# Side-chain preferences of a minibinder against a Microviridae nonstructural protein

The target is a nonstructural protein from Microviridae sp., possibly a single domain of it. Its binding site combines strand residues, adjoining loops and a helical patch. The binder is an 81-residue miniprotein that meets this site mainly through its first and third helices.

Target sequence: MKYNMFSIYDEKAKAYLPPFILPETGMAIRTFSDCINSRDHQFSKHPQDYTLFKIANFNDDNGHIDQEHQPIGNGIEYKNPEQEQYDEPQT

Starting binder sequence: QEEEEGGGESYEEAYARFMRRYYEINWILARALSGRNPLDRGDWRELLQEAKENAGDPNVPPKMKTMFEILIALVKRELRQ

All structures and binding effects described here are computed rather than measured. Each variant carries two replacements in the binder and is compared with the baseline, the best design up to that point. Neither replacement can therefore be judged in isolation.

## The rim and the strand face

The first variant combines Trp44Phe, in helix 2 with no lasting target contact, and Glu69Asp, where the helix 3 glutamate rests on target His41. If both are made, predicted binding goes up. Phe44 remains out of contact and the shorter Asp69 only grazes His41, so the contacts do not explain the gain. Both replacements enter the baseline.

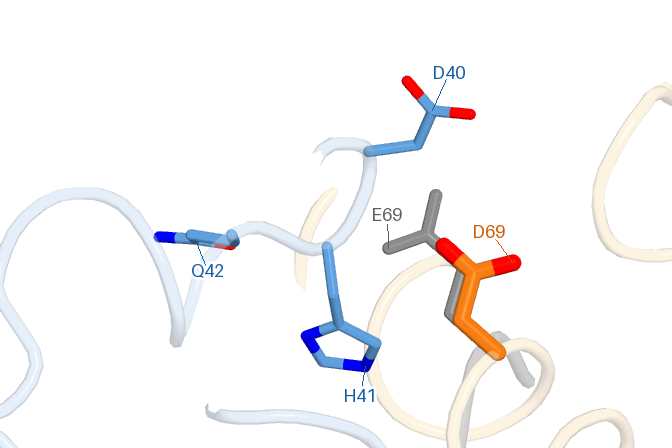
Glu69Asp beside target Asp40, His41 and Gln42, with the old side chain gray, the new one orange and target residues blue. Here and below, any dashes link polar atoms that lie close in one sampled model; some don't hold up in repeat predictions, and the text doesn't count them.

Arg31Tyr and Arg36Leu remove arginines that brush target Tyr3 and lie against target Met1, respectively. Applied together, they yield a much looser predicted binder. Tyr31 packs on Tyr3 and Leu36 keeps Met1, but binder Trp27 loses target Asp60 and binder Ser34 no longer packs on Tyr3. Both arginines pair with Asp60 in the starting model, so this acidic edge may favor positive charge.

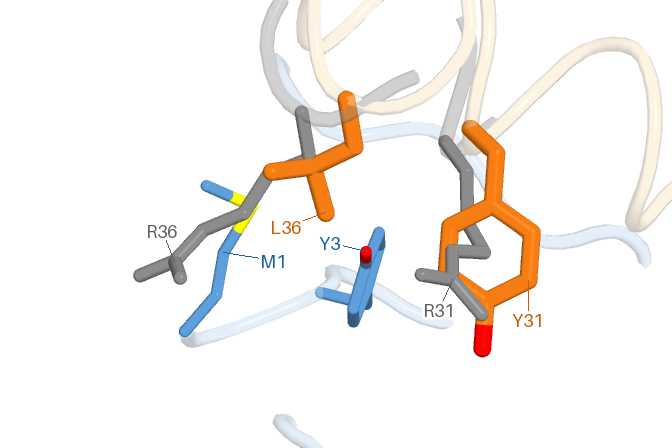
Arg36Leu and Arg31Tyr with target Met1 and Tyr3.

Glu2Asp alters a loop residue with no stable contact, while Met67Gln replaces a helix 3 methionine lying on target Leu17 and Pro18. For this variant, we would expect weaker binding than the baseline's. Asp2 stays out of contact. Gln67 keeps Pro18 and hydrogen-bonds to its backbone but gives up Leu17, suggesting that nonpolar coverage is worth more here than a polar bond.

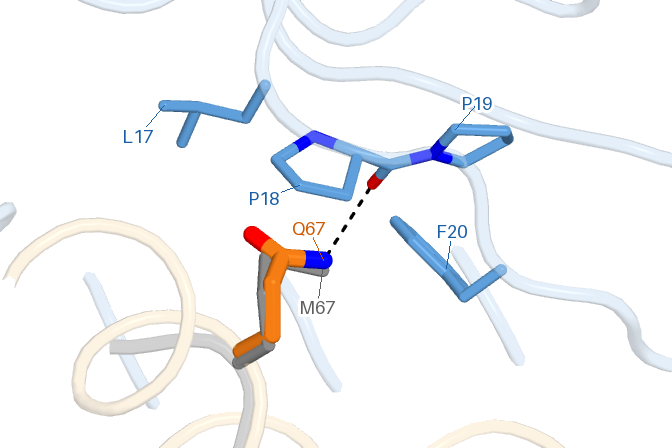
Met67Gln with target Leu17, Pro18, Pro19 and Phe20.

In helix 1, Tyr23Phe changes a residue that packs on target Pro19 and hydrogen-bonds to its backbone, and Ala30Phe enlarges one seated on target Tyr3 and Ile21. With these, the binder may well bind far less avidly. Phe23 lacks the hydroxyl for that bond. Phe30 additionally reaches target Met1, Leu22 and Pro23, yet binder Trp27 loses target Phe58 and Asp60, and binder Ser34 loses its bond to Tyr3. The ring probably pries apart a close fit.

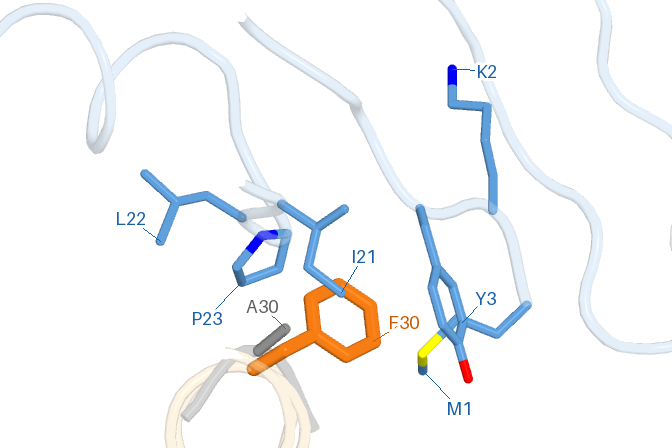
Ala30Phe among target Met1, Tyr3, Ile21, Leu22 and Pro23.

## The central strand and its flanks

Asn26Ala truncates a helix 1 residue that packs on target Phe20 and Ile21 and hydrogen-bonds to the Ile21 backbone. Its partner, Leu74Val, shortens a helix 3 residue touching target Leu22. This variant is predicted to perform far worse than the baseline. Val74 keeps Leu22 and adds target Thr31, whereas Ala26 holds no lasting contact. Losing the amide's grip on the strand is the likelier cause.

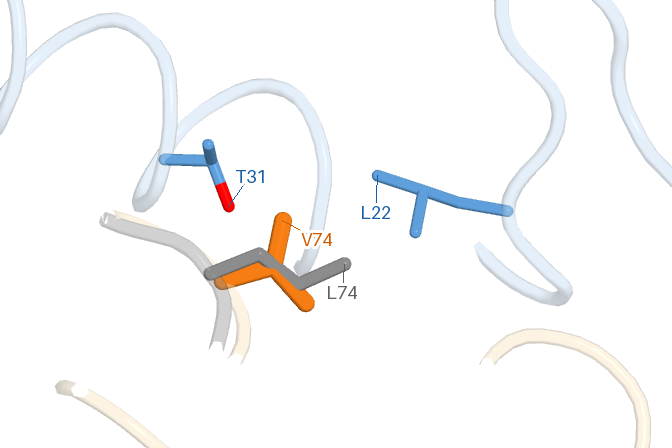
Leu74Val with target Leu22 and Thr31.

Asn26Gln lengthens that same amide, and Ala73Glu replaces a helix 3 alanine that skims target Thr31, Asp34 and Cys35. If both are made, modelled binding goes down. Gln26 preserves the asparagine's contacts. Glu73 packs on Cys35 but brings negative charge close to Asp34, and binder Leu74 loses target Leu22. Charge repulsion and the longer amide could each contribute.

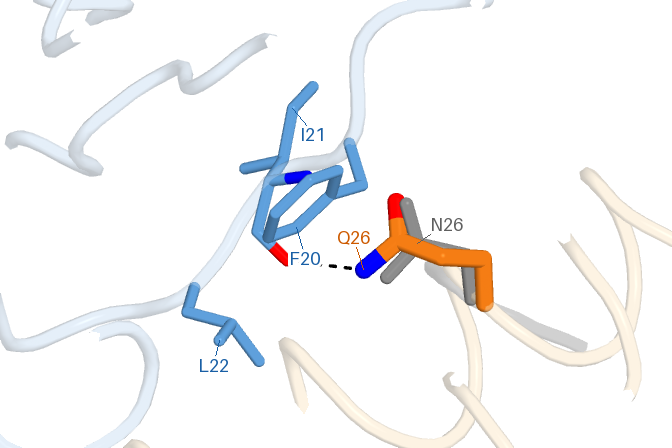
Asn26Gln with target Phe20, Ile21 and Leu22.

Tyr22Lys and Met64Phe alter marginal contacts, the tyrosine with target Pro19 and Phe20 and the methionine with target Pro18. Together they yield a much looser binder in the model. Phe64 packs on Pro18, and Lys22 hydrogen-bonds to the Pro19 backbone while binder Tyr23 loses its own bond there. The lysine may be displacing a better partner, at some cost for burying its charge.

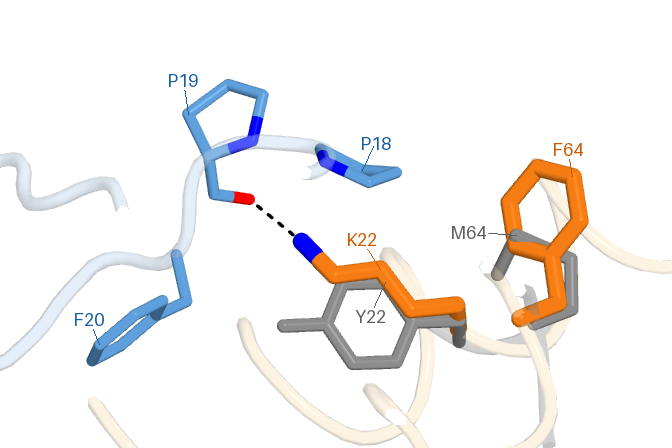
Tyr22Lys and Met64Phe with target Pro18, Pro19 and Phe20.

Leu33Ile changes a helix 1 leucine resting on target Pro23 and Met27, and Ala73Ser adds a hydroxyl at the light contact with the target's helical patch. We would expect weaker binding than the baseline's. Ile33 keeps both partners and Ser73 remains marginal, but binder Arg36 leaves target Met1. A subtle mismatch in shape is possible, though the contacts offer no clear explanation.

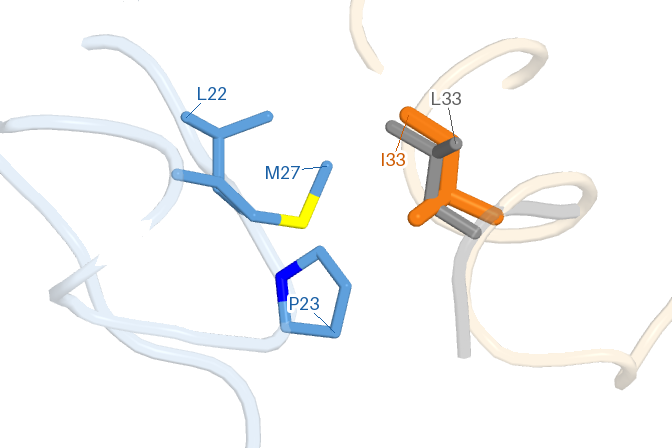
Leu33Ile with target Leu22, Pro23 and Met27.

Asn26Arg and Ala30Ile enlarge two helix 1 residues that meet target Ile21, the first also touching Phe20 and the second Tyr3. With them, the binder may well bind far less avidly. No reliable bound arrangement emerges, so new contacts cannot be assigned. As with phenylalanine at binder position 30, crowding against the strands is a plausible cause.

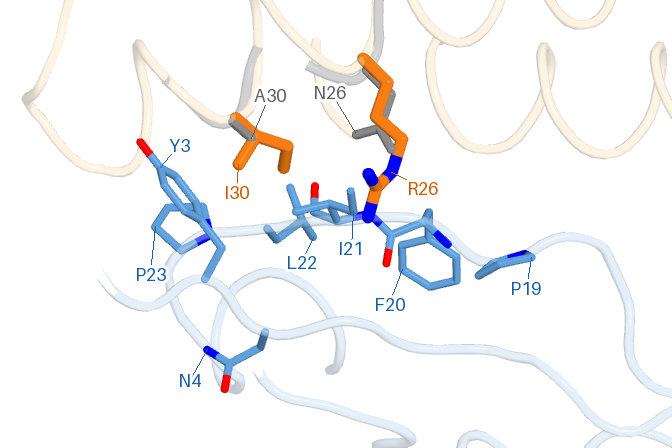
Ala30Ile and Asn26Arg, superimposed on the earlier design's pose, near target Tyr3, Phe20, Ile21 and Leu22.

Asn26His puts a ring in place of the amide bonded to target Ile21, and Arg36Tyr replaces the loop arginine on target Met1. The variant is predicted to perform far worse than the baseline. Its placement on the target is uncertain. Histidine may fail to reproduce the backbone bond, and tyrosine, like leucine earlier, removes positive charge near target Asp60.

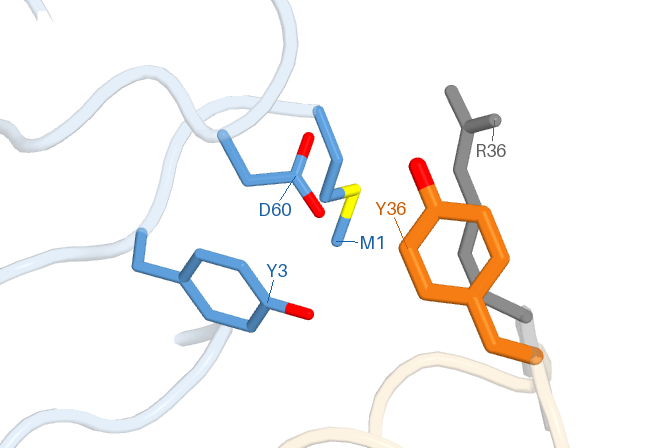
Arg36Tyr with target Met1, Tyr3 and Asp60.

## The helical patch and the proline loop

Leu74Ser replaces the leucine on target Leu22. Arg77Glu reverses the charge of a helix 3 residue that forms a salt bridge with target Asp34 and lies against target Arg30, despite their like charges. If both are made, predicted binding falls sharply. The complex cannot be modelled with confidence, but serine offers little nonpolar surface and glutamate would presumably repel Asp34.

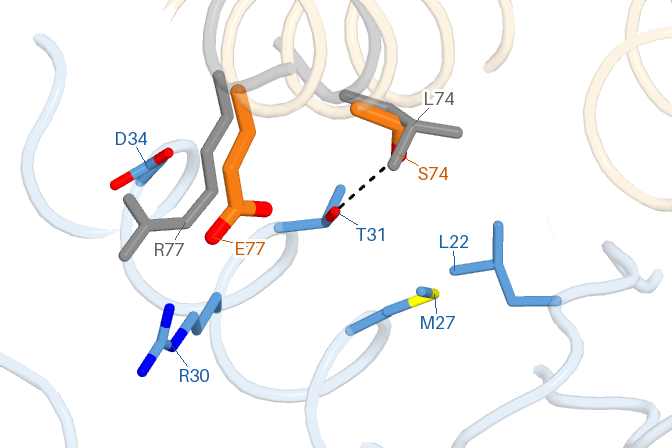
Arg77Glu and Leu74Ser with target Leu22, Arg30, Thr31 and Asp34.

Leu33Met changes the contact with target Pro23 and Met27, and Met67Lys the contact with target Leu17 and Pro18. The pair yields a much looser predicted binder, with no dependable bound structure. Lysine on a nonpolar patch is a likely liability, in keeping with the earlier glutamine result, although the more flexible Met33 may share the cost.

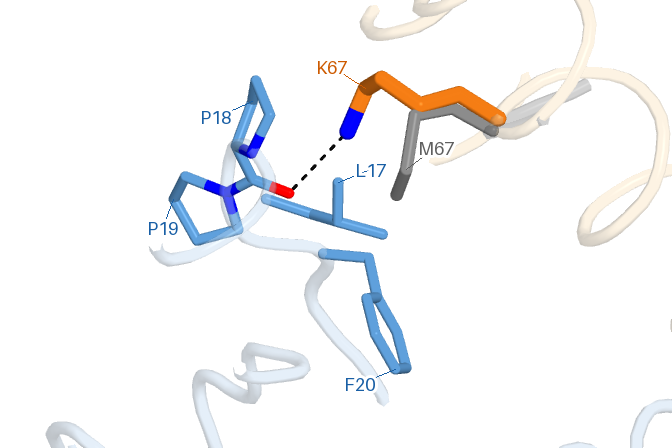
Met67Lys with target Leu17, Pro18, Pro19 and Phe20.

Tyr22Phe removes the hydroxyl from the ring that grazes target Pro19 and Phe20, while Ile70Val trims a helix 3 residue on target Phe43. We would expect stronger binding than the baseline's. Phe22 now packs on Phe20, and Val70 touches target Cys35 as well as Phe43. Binder Lys63 gains target Leu17 and binder Met67 gains Phe20, although binder Thr66 loses a hydrogen bond to target Gln42. Both helices appear to settle more closely onto nonpolar surface, and both replacements join the baseline.

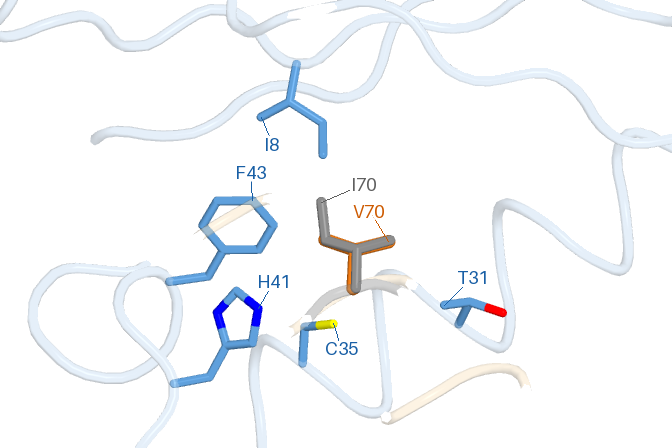
Ile70Val with target Ile8, Thr31, Cys35, His41 and Phe43.

Lys63Tyr replaces the helix 3 lysine on target Leu17, and Val70Thr makes the contact with target Cys35 and Phe43 more polar. With these, the binder may well bind much as before. Tyr63 moves to target Pro18, while Thr70 keeps Cys35 and exchanges Phe43 for a hydrogen bond to target His41. The trades may roughly cancel, and the baseline is retained.

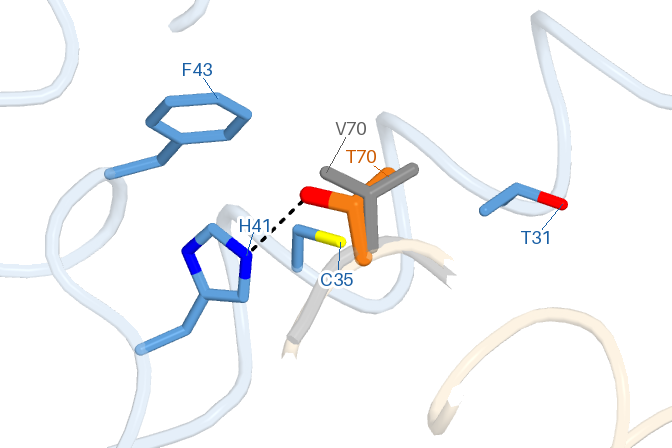
Val70Thr with target Thr31, Cys35, His41 and Phe43.

## The two helix faces and their edges

Arg31Asn changes the arginine that brushes target Tyr3, and Met67Tyr the methionine now spanning target Leu17, Pro18 and Phe20. The variant is predicted to perform far worse than the baseline. Asn31 hydrogen-bonds to Tyr3 while binder Ser34 loses that bond. Tyr67 and binder Phe22 both lack contact with Phe20, and binder Trp27 leaves target Phe58. The rigid ring may fit less well than methionine, and the lost charge may also matter.

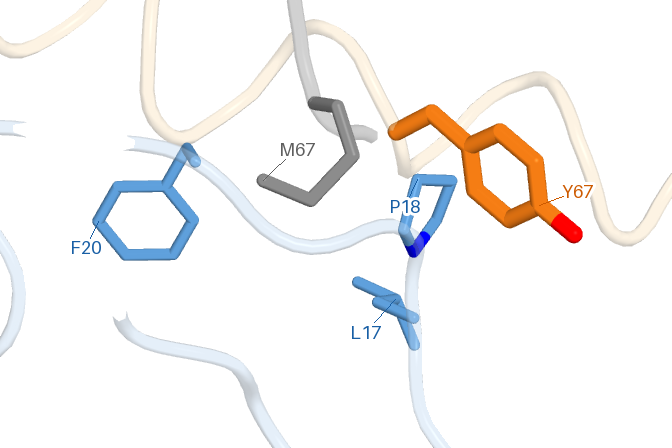
Met67Tyr with target Leu17, Pro18 and Phe20.

Ser34Ala changes a helix 1 serine that packs on target Met1, Tyr3 and Pro23 and hydrogen-bonds to Tyr3. Ala51Leu lies in helix 2, without stable target contact. If both are made, predicted binding goes up. Ala34 keeps all three partners without the hydrogen bond, which is thus dispensable here. Alanine may better suit the helix and its nonpolar surroundings, while Leu51, still out of contact, could stabilize the fold. Both are carried forward.

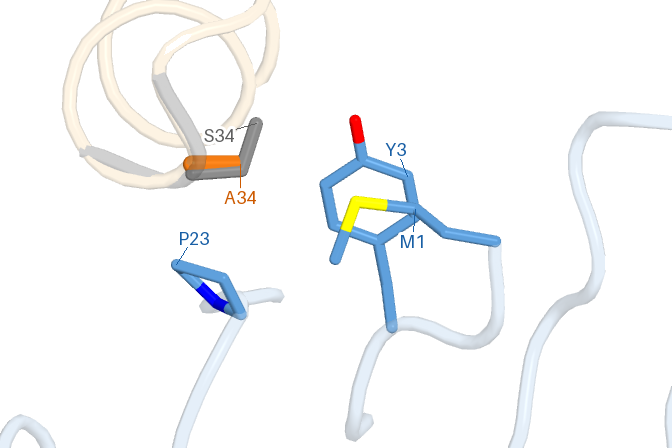
Ser34Ala with target Met1, Tyr3 and Pro23.

Thr66Ser removes a methyl group from the helix 3 residue on target Phe43, and Arg77Lys shortens the residue meeting target Arg30 and Asp34. Together they yield a looser predicted binder. Lys77 retains the packing and salt bridge, but Ser66 only skims target His41, Gln42 and Phe43. Reduced contact with the aromatic ring is the more visible explanation.

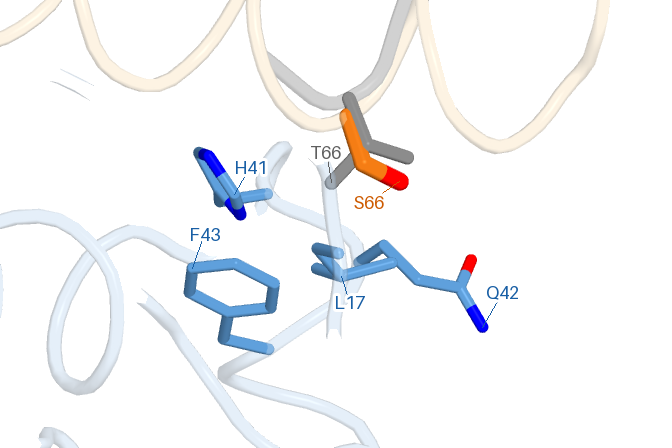
Thr66Ser with target Leu17, His41, Gln42 and Phe43.

Asn26Gln again extends the amide that meets target Phe20 and the Ile21 backbone, now alongside Asp69His, at the light contact with target His41. We would expect weaker binding than the baseline's. His69 packs on His41 and Gln26 keeps the backbone bond, but binder Phe22 loses Phe20 and binder Ala30 loses Ile21. Since both glutamine variants fare worse, the extra length may hold helix 1 away from the strand.

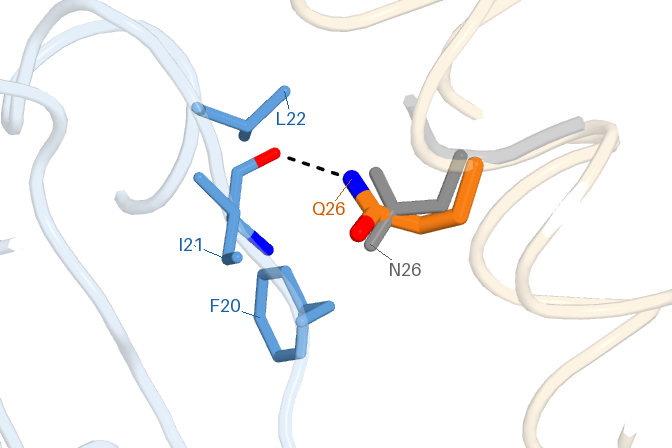
Asn26Gln with target Phe20, Ile21 and Leu22.

Leu33His and Thr66Asn place more polar groups where leucine meets target Pro23 and Met27 and threonine meets target Phe43. With them, the binder may well bind far less avidly. His33 keeps both partners, and Asn66 touches target Gln42 as well as Phe43. Contacts alone do not account for the decline, though burying polar atoms against nonpolar surface could.

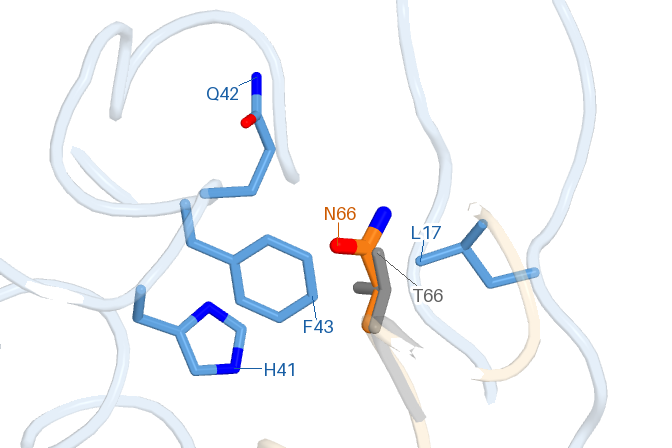
Thr66Asn with target Leu17, His41, Gln42 and Phe43.

## What the interface asks of a binder

The best design carries Tyr22Phe, Ser34Ala, Trp44Phe, Ala51Leu, Glu69Asp and Ile70Val. It is predicted to bind far better than the starting design, with a confidently modelled interface.

Final binder sequence: QEEEEGGGESYEEAYARFMRRFYEINWILARALAGRNPLDRGDFRELLQELKENAGDPNVPPKMKTMFDVLIALVKRELRQ

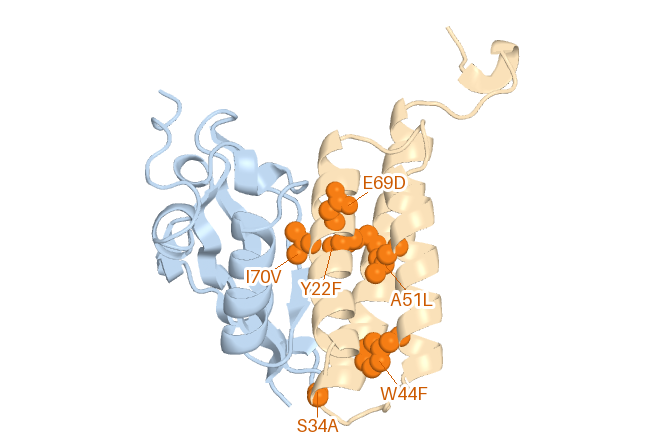
The final complex, with the target pale blue, the binder pale orange and side chains that differ from the start as orange spheres.

Allowing that replacements always came in pairs, the predictions favor a close nonpolar fit secured by a few polar anchors. On helix 1, binder Tyr23 and Asn26 hydrogen-bond to the backbone of target Pro19 and Ile21, and every variant replacing either fares worse. Binder Phe22 covers target Phe20, and binder Trp27, never varied, spans target Tyr3, Phe58 and Asp60. Binder positions 30 and 34 suit alanine against target Tyr3, while position 33 favors leucine on target Pro23 and Met27.

On helix 3, the models prefer flexible, nonpolar Met67 over the target's Leu17, Pro18 and Phe20, and compact, branched Thr66 and Val70 by target Phe43. Binder positions 63 and 70 show some tolerance, while Leu74 seems best retained. At the edges, arginines are favored at binder positions 31 and 36, near target Asp60, and at 77, opposite target Asp34.

The predictions argue against bulk at binder positions 26 and 30, polar or charged groups at 33 and 67, and acidic residues facing target Asp34. They also disfavor new contacts that come at the expense of the established ones along the target's strands.